The target is a ParE-like toxin domain-containing protein from the PVC group.

Target sequence: MTSHALKSFWKCYDKLPAHIQKLADKNFALFKGNPWHPSLGFSKKGEIYTVEIGRSYRALARERNGHYYWFWIGTHEEYNKFQF

Starting antibody Fv, numbered sequentially along its heavy (H:) and light (L:) chains: VH: DVQLQESGPSLVKPSQTLSLTCSVTGDVSTVFSLSWIRKFPGNRLEYMGYVNSFGITDYNPSLKSRISITRDTSKNQYYLDLNSVTTEDTATYYCANLPRDYWGQGTLVTVSA VL: DIVLTQSPATLSVTPGNSVSLSCRASQSVFENLHWYQQKSHESPRLLIKFADDLVSGIPSRFSGSGSGTDFTLSINSVETEDFGMYFCQQFDWFRTTFGGGTKLEIK

Predicted starting complex, target first:
Amino acid sequence: MTSHALKSFWKCYDKLPAHIQKLADKNFALFKGNPWHPSLGFSKKGEIYTVEIGRSYRALARERNGHYYWFWIGTHEEYNKFQF
Amino acid sequence: DVQLQESGPSLVKPSQTLSLTCSVTGDVSTVFSLSWIRKFPGNRLEYMGYVNSFGITDYNPSLKSRISITRDTSKNQYYLDLNSVTTEDTATYYCANLPRDYWGQGTLVTVSA
Amino acid sequence: DIVLTQSPATLSVTPGNSVSLSCRASQSVFENLHWYQQKSHESPRLLIKFADDLVSGIPSRFSGSGSGTDFTLSINSVETEDFGMYFCQQFDWFRTTFGGGTKLEIK
Repeated sequence: MTSHALKSFWKCYDKLPAHIQKLADKNFALFKGNPWHPSLGFSKKGEIYTVEIGRSYRALARERNGHYYWFWIGTHEEYNKFQF
Repeated sequence: DVQLQESGPSLVKPSQTLSLTCSVTGDVSTVFSLSWIRKFPGNRLEYMGYVNSFGITDYNPSLKSRISITRDTSKNQYYLDLNSVTTEDTATYYCANLPRDYWGQGTLVTVSA
Repeated sequence: DIVLTQSPATLSVTPGNSVSLSCRASQSVFENLHWYQQKSHESPRLLIKFADDLVSGIPSRFSGSGSGTDFTLSINSVETEDFGMYFCQQFDWFRTTFGGGTKLEIK
């Protein structure tokens, strides 16, 4: 499973609280080993894939040819406003 | 500010294990991970590996059979062990907190009989 | 594995002239390409991140461009403190790769 973090993801990441940055680092290391690890909540809504970063944060990716392109990370509240 | 400093022996014999310590001081709560990079004679840089605050590691595939990176969060220290060294492992070894661009000063390790 | 190929290996320049350093990736790294300077007996210093973002405190004579596989570091009006090694680096998550480097030296 091949995963890439785009510049837009890193711009969002830089604005996160330090403890969420730390948890994101953990979760994406887990994703590399097993995308289906239970704590990730890896799922698809429409054409967008999501993982959970703790209870209050989510990260979003688009998939193409087995590659995942993470383009955004932010609060669950912001995530709920996304058009899927 | 964060300061990183490498320590360990400057001379190691072939077939032995090279062991280094990276000590982190300053604003240590902002350091979530630690990478090891080495610079060979001739100035080529090589990423060796990484460990995060949860103990999850990533290793350069070329070193995967010989490398171990660990940490002791109570001491704010990170450790590099490289097994079965040869003279080709002679390099300056750096610890770094990337992408925040904090680097140690580097320590030269010579592998020689 | 991603391979970064830098060219030229050595670039000789008279101070005041401008130069461009090349970095080519073996596969797309998108914009995740960064540039470091390393002078003798010093640790690497980040100059440019994400292909074209100048790091705070780095002189404006440095600039970067490119995306995908083909990247350029430009130095306008080289100064004597600019001589040394230049490395490109790709970073995607935790794994990183460095290019072989370009030595910038006085002509």

Every structure and binding change here is computed, not measured.

Is H:S29D predicted to be bad news for binding? No, it is neither good nor bad. H:Ser29, in CDR-H1, has no steady contact, and aspartate only grazes Ala18 and Lys22 (unprefixed residues are the target's). L:Phe94 loses contact with Phe28. The starting design remains the incumbent.

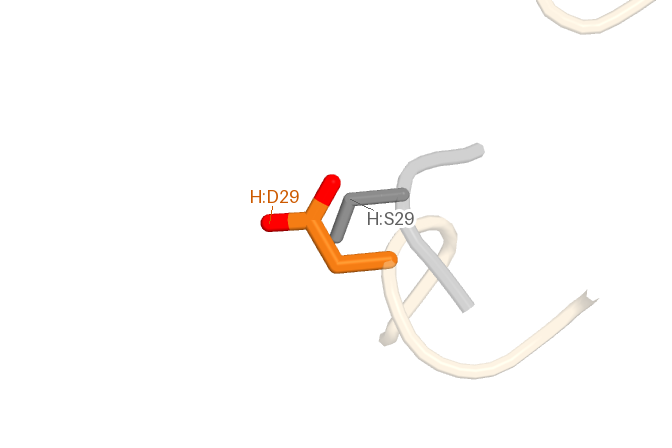
H:S29D has no target residue near enough to draw; close-ups show old side chains in gray, new ones in orange and target residues in blue. Here and below, any dashes link polar atoms that lie close in one sampled model; the text follows the consensus of the predictions, so the two can differ.

Could H:F32E/H:I56L/L:W93V boost affinity? No, predicted binding falls sharply, and the mutant cannot be placed reliably. In the incumbent, H:Phe32 rests on Ala18, Gln21 and Lys22, and H:Ile56 on Lys26 and Ala29. L:Trp93, in CDR-L3, spans His4, Ala5, Phe9, Trp10, Phe28 and Trp70. Valine probably cannot cover that largely aromatic patch, though the other substitutions may share the blame.

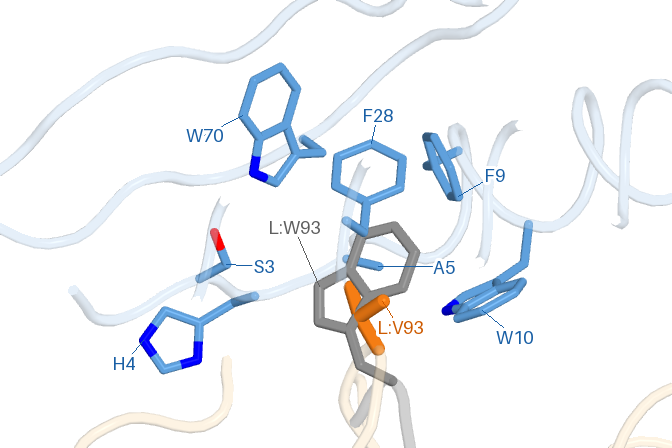
L:W93V is shown with Ser3, His4, Ala5, Phe9, Trp10, Phe28 and Trp70.

With L:N32P/L:R95N, does the binder become less sticky? Yes, the prediction is weaker. L:Asn32, in CDR-L1, hydrogen-bonds to the Ala5 backbone, whereas proline lacks a donor and leans on Trp10. L:Glu31 trades Lys7 packing for a hydrogen bond to His4. Replacing L:Arg95 removes a positive charge near Lys32, but any relief is apparently outweighed.

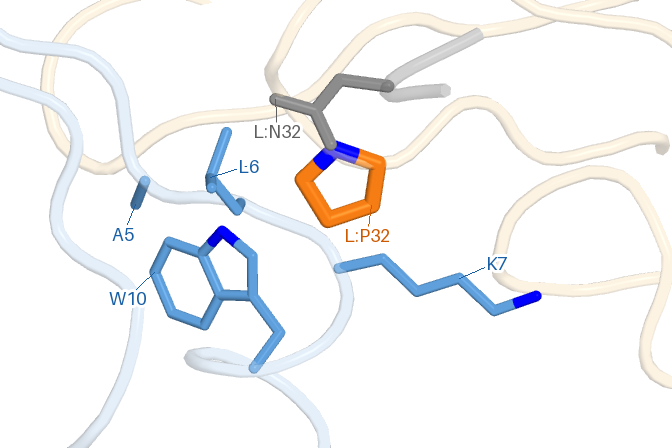
L:N32P is shown with Ala5, Leu6, Lys7 and Trp10.

Does the L:D92M mutant bind less well than the incumbent? Yes, less well in the model. L:Asp92, in CDR-L3, only brushes Ser3 and His4. Methionine settles against His4, while L:Phe30 loses its contact there, so the longer side chain may simply displace a useful neighbor.

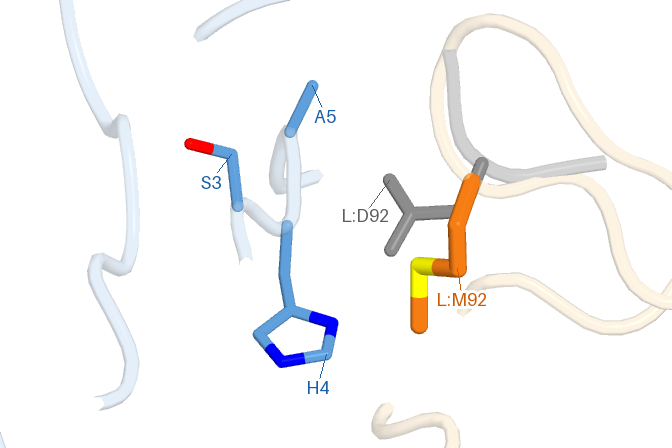
L:D92M is shown with Ser3, His4 and Ala5.

Good or bad for predicted binding: H:D101N? Good, and this mutant becomes the incumbent. Neither residue at this CDR-H3 position holds a steady target contact. Elsewhere, L:Phe50 gains a backbone hydrogen bond to Lys7 and packing on Lys11, while H:Asp58 loses its salt bridge to Lys32. Removing the charge presumably acts indirectly.

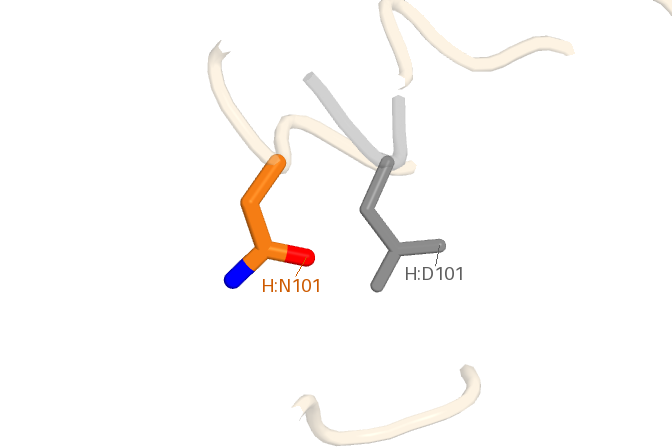
H:D101N is shown with no target residue close enough to draw.

Would H:F32Y/L:F50Q be bad news for binding? Yes, the predicted loss is large. Tyrosine shifts from the phenylalanine's site on Ala18, Gln21 and Lys22 to Lys22, Asp25 and Lys26. In CDR-L2, glutamine keeps the Lys7 and Trp10 contacts of L:Phe50 but misses Lys11. L:Phe94 picks up Lys32. Either the shifted ring or the missing one could be responsible.

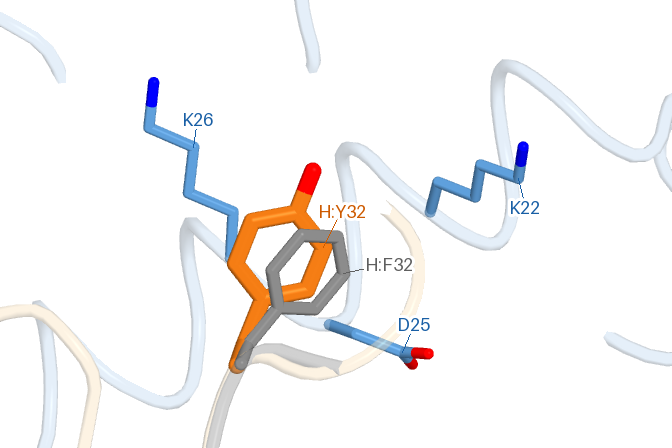
H:F32Y is shown with Lys22, Asp25 and Lys26, with the old binder laid onto the new pose.

Could H:R100Y/L:F50W/L:D92S strengthen binding? No, it is predicted to weaken it greatly. H:Arg100 hydrogen-bonds to Gln21, whereas tyrosine merely skims Tyr13, Asp14 and Gln21. Tryptophan reproduces the contacts of L:Phe50, serine loses the light touch of L:Asp92 on Ser3 and His4, and L:Phe94 gains Lys32. These modest changes do not explain so large a drop.

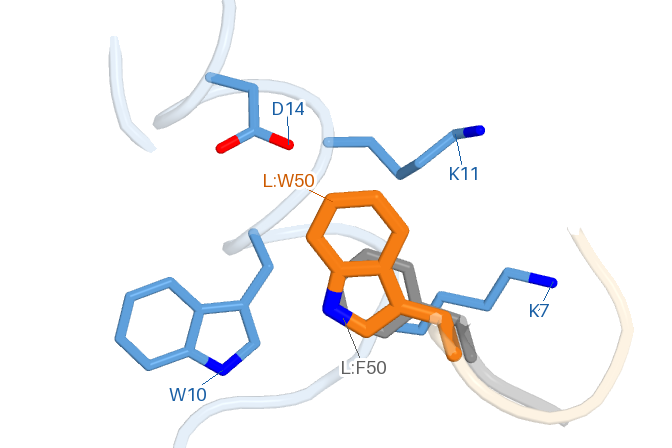
L:F50W is shown with Lys7, Trp10, Lys11 and Asp14.

Does L:E31L/L:D92S make the binder less sticky? Yes, far less by prediction, with no trustworthy pose. L:Glu31 lies against Lys7, and leucine gives up a negative charge beside that lysine. Serine removes another near Ser3 and His4. Losing both may suit this lysine-bearing surface poorly.

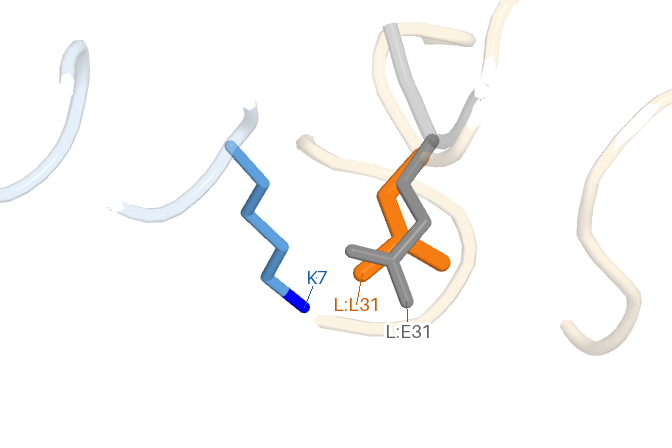
L:E31L is shown with Lys7, with the mutant laid onto the earlier design's pose.

Is H:F32H/L:F94H expected to bind less well than the incumbent? No, it is expected to bind better, and both substitutions are kept. H:His32 preserves the packing on Ala18, Gln21 and Lys22 and adds hydrogen bonds to Gln21 and the Ala18 backbone. A small polar ring plausibly suits this partly polar helix. L:His94 has no steady contact where phenylalanine touched Trp10 and Asp25, and L:Phe50 slips off Lys11. The new bonds suggest an explanation, but neither histidine is tested alone.

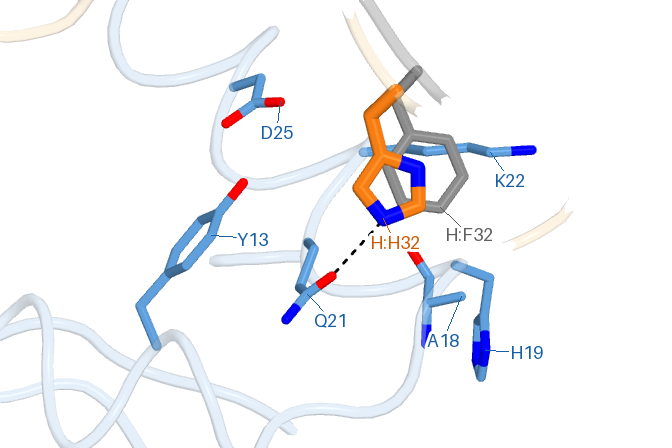
H:F32H is shown with Tyr13, Ala18, His19, Gln21, Lys22 and Asp25.

Good or bad for binding: H:S53K/L:N32F/L:F91A? Very bad in the model, which finds no dependable arrangement. H:Ser53 sits at the edge of Lys22, where another lysine could be repelled. Phenylalanine cannot supply the side-chain hydrogen bond from L:Asn32 to Ala5, and alanine removes the L:Phe91 ring from Trp10. Any of these could hurt.

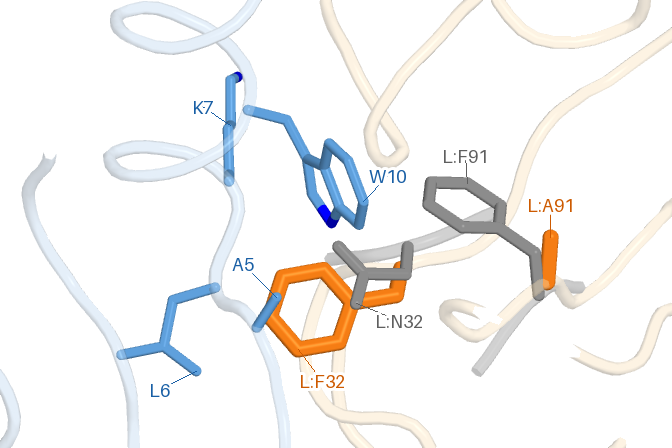
L:N32F/L:F91A is shown with Ala5, Leu6, Lys7 and Trp10, with the mutant laid onto the earlier design's pose.

Is H:N52H/H:F54W/L:N32F bad news for the binder? Yes, predicted binding is much poorer, and the pose is uncertain. In CDR-H2, H:Asn52 grazes Asp25 and H:Phe54 lies on Lys22 and Lys26. All three replacements add bulk, so crowding is possible, and the partner for the Ala5 backbone is again removed.

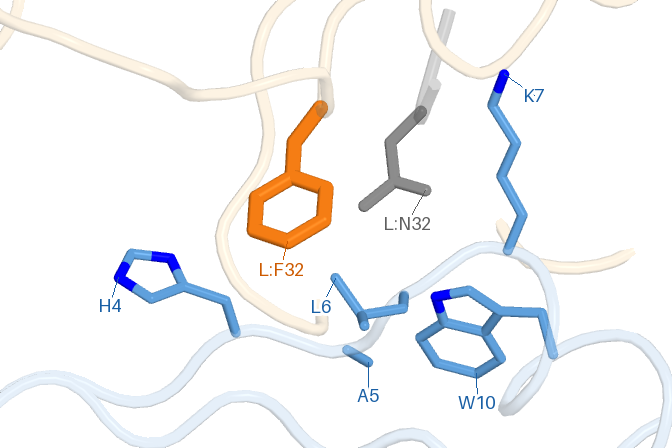
L:N32F is shown with His4, Ala5, Leu6, Lys7 and Trp10.

Might L:F30P/L:D53S raise affinity? No, computed affinity drops steeply. L:Phe30 covers His4, Leu6 and Tyr69, but proline reaches only Tyr69. Serine reduces the salt bridges of L:Asp53 with Lys7 and Lys11 to a hydrogen bond with Lys7. L:Asp52 also loses its Lys7 bridge, and L:Trp93 lets go of Ser3 and His4. Both packing and charge pairing appear to suffer.

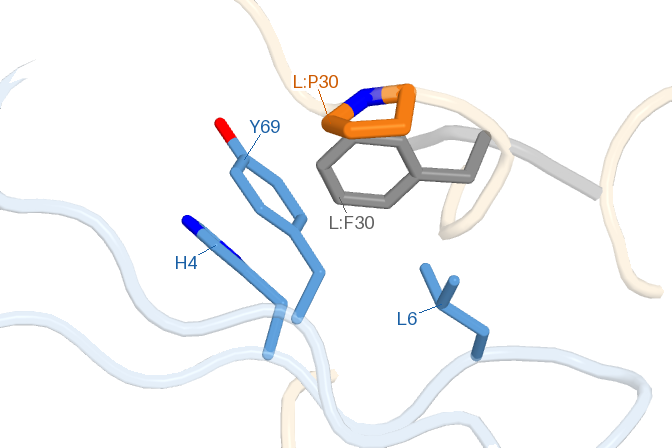
L:F30P is shown with His4, Leu6 and Tyr69.

With H:S53T/L:F50W/L:F91Y, does the binder lose stickiness? Yes, a great deal in the prediction. Threonine still grazes Lys22, tryptophan adds Lys11 to the Lys7 and Trp10 contacts, and tyrosine stays on Trp10. However, L:Trp93 loses its hydrogen bond to the Ser3 backbone and its packing on His4 and Trp70. The larger rings may be prying it away.

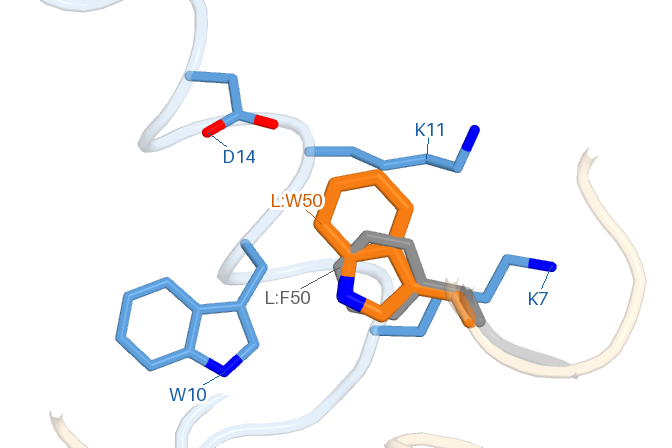
L:F50W is shown with Lys7, Trp10, Lys11 and Asp14.

Does H:F54Y/L:D92E bind less well than the incumbent? Yes, it is modelled as far weaker. Tyrosine keeps the packing on Lys22 and Lys26. Glutamate reaches farther than aspartate, packing on His4 and hydrogen-bonding to it, while L:Trp93 loses His4 and its Ser3 bond. As with methionine, a longer residue at L:92 seems to compete with a neighbor, although the tyrosine may contribute.

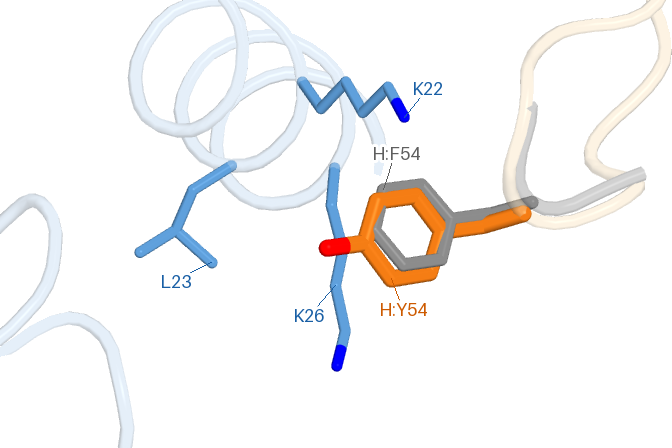
H:F54Y is shown with Lys22, Leu23 and Lys26.

Good or bad for computed binding: H:S29D/H:S33I/H:R100N? Good, and all three enter the incumbent. H:Asp29 forms a salt bridge with Lys22, which serine only brushed. H:Ile33 lightly touches Asp25, where serine had no steady contact, and H:Asn100 gives up the arginine's bond to Gln21. H:His32 trades its Ala18 packing and Gln21 bond for a hydrogen bond to Tyr13, while H:Ser53 gains packing on Lys22 and H:Phe54 on Leu23. H:S29D alone was neutral earlier, so any benefit from it probably depends on its new surroundings.

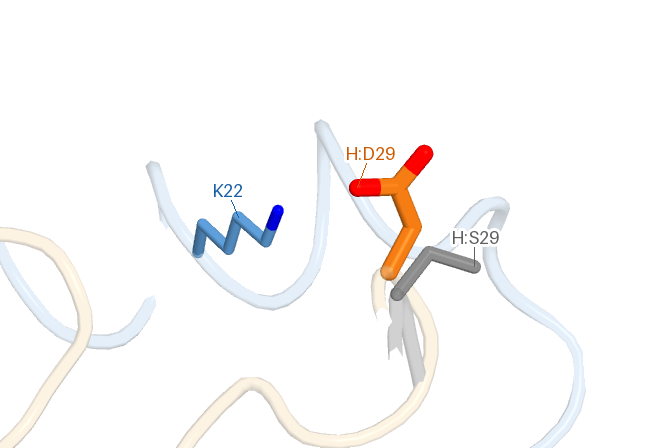
H:S29D is shown with Lys22.

Would L:F50Y/L:F91Y be bad news for affinity? Yes, predicted affinity declines. L:Tyr50 keeps the phenylalanine's contacts and adds a hydrogen bond to Asp14, but L:Tyr91 no longer holds Trp10. Although L:Trp93 gains Asp25, the heavy chain loses its Lys22 salt bridge and packing on Leu23 and Ala29. The added hydroxyls may shift the whole binder.

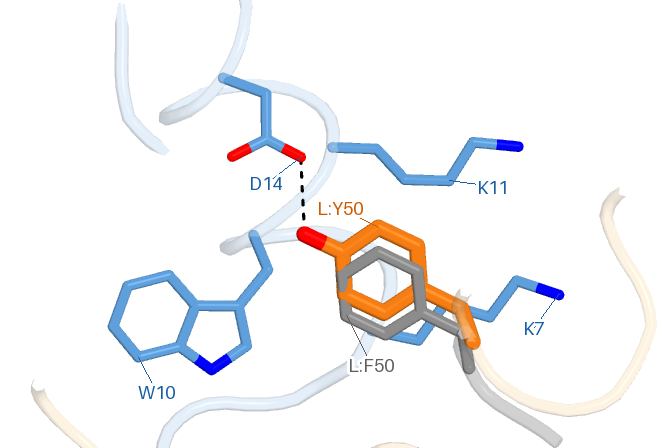
L:F50Y is shown with Lys7, Trp10, Lys11 and Asp14.

Could H:I33S/H:N52H/L:F50K improve binding? No, the prediction is far worse, with no credible placement. Serine removes the isoleucine near Asp25, and histidine enlarges H:Asn52 beside Asp25 and Lys26. Lysine replaces the ring lying on Lys7, Trp10 and Lys11 with a positive charge, which could be repelled, though its effect is not isolated.

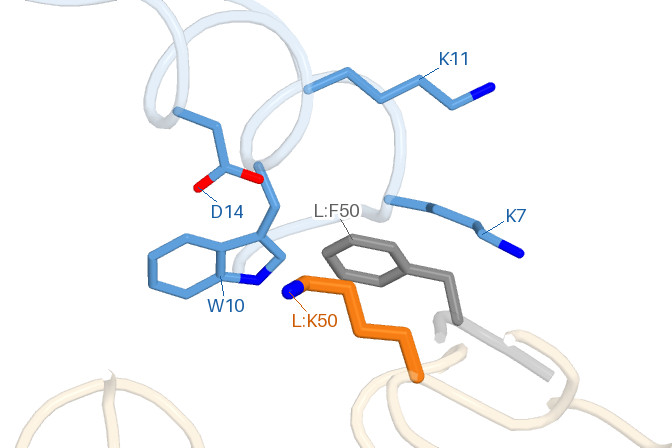
L:F50K is shown with Lys7, Trp10, Lys11 and Asp14.

The best design overall carries H:S29D/H:F32H/H:S33I/H:R100N/H:D101N/L:F94H. It is predicted to bind far better than the start, with a confidently modelled interface.

Final sequence: VH: DVQLQESGPSLVKPSQTLSLTCSVTGDVDTVHILSWIRKFPGNRLEYMGYVNSFGITDYNPSLKSRISITRDTSKNQYYLDLNSVTTEDTATYYCANLPNNYWGQGTLVTVSA VL: DIVLTQSPATLSVTPGNSVSLSCRASQSVFENLHWYQQKSHESPRLLIKFADDLVSGIPSRFSGSGSGTDFTLSINSVETEDFGMYFCQQFDWHRTTFGGGTKLEIK

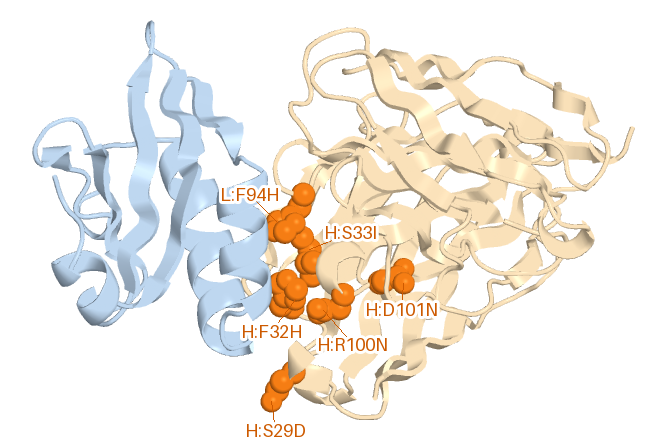
The final complex shows the target in pale blue, the binder in pale orange and side chains that differ from the start as orange spheres.

What does this target want from a binder? The predictions favor a light chain that keeps its aromatic core: L:Trp93 across His4, Ala5, Phe9, Trp10, Phe28 and Trp70, L:Phe30 on His4, Leu6 and Tyr69, and L:Phe50 and L:Phe91 on Trp10. Around it, they favor L:Asn32 bonding to the Ala5 backbone, acidic L:Glu31, L:Asp52 and L:Asp53 by Lys7 and Lys11, and a short aspartate at L:92. In the final model, framework L:Lys49 pairs with Asp14, and L:His94 now packs on Trp10 and Asp25 and hydrogen-bonds to Tyr13 and Asp25.

On the heavy chain, they favor an acid at H:29 facing Lys22, a polar ring at H:32 between Tyr13, Gln21 and Lys22, and hydrophobic H:Phe54 and H:Ile56 along the helix from Lys22 to Ala29. Neutral asparagine is preferred to aspartate at H:101.

The predictions discourage lengthening L:92, replacing the light chain's core rings or L:Asn32, and removing acids or adding lysines near Lys7, Lys11 and Lys22. Most of these warnings come from combined substitutions, so they are less certain for any single position. A new contact can also cost a neighboring one, especially around L:Trp93.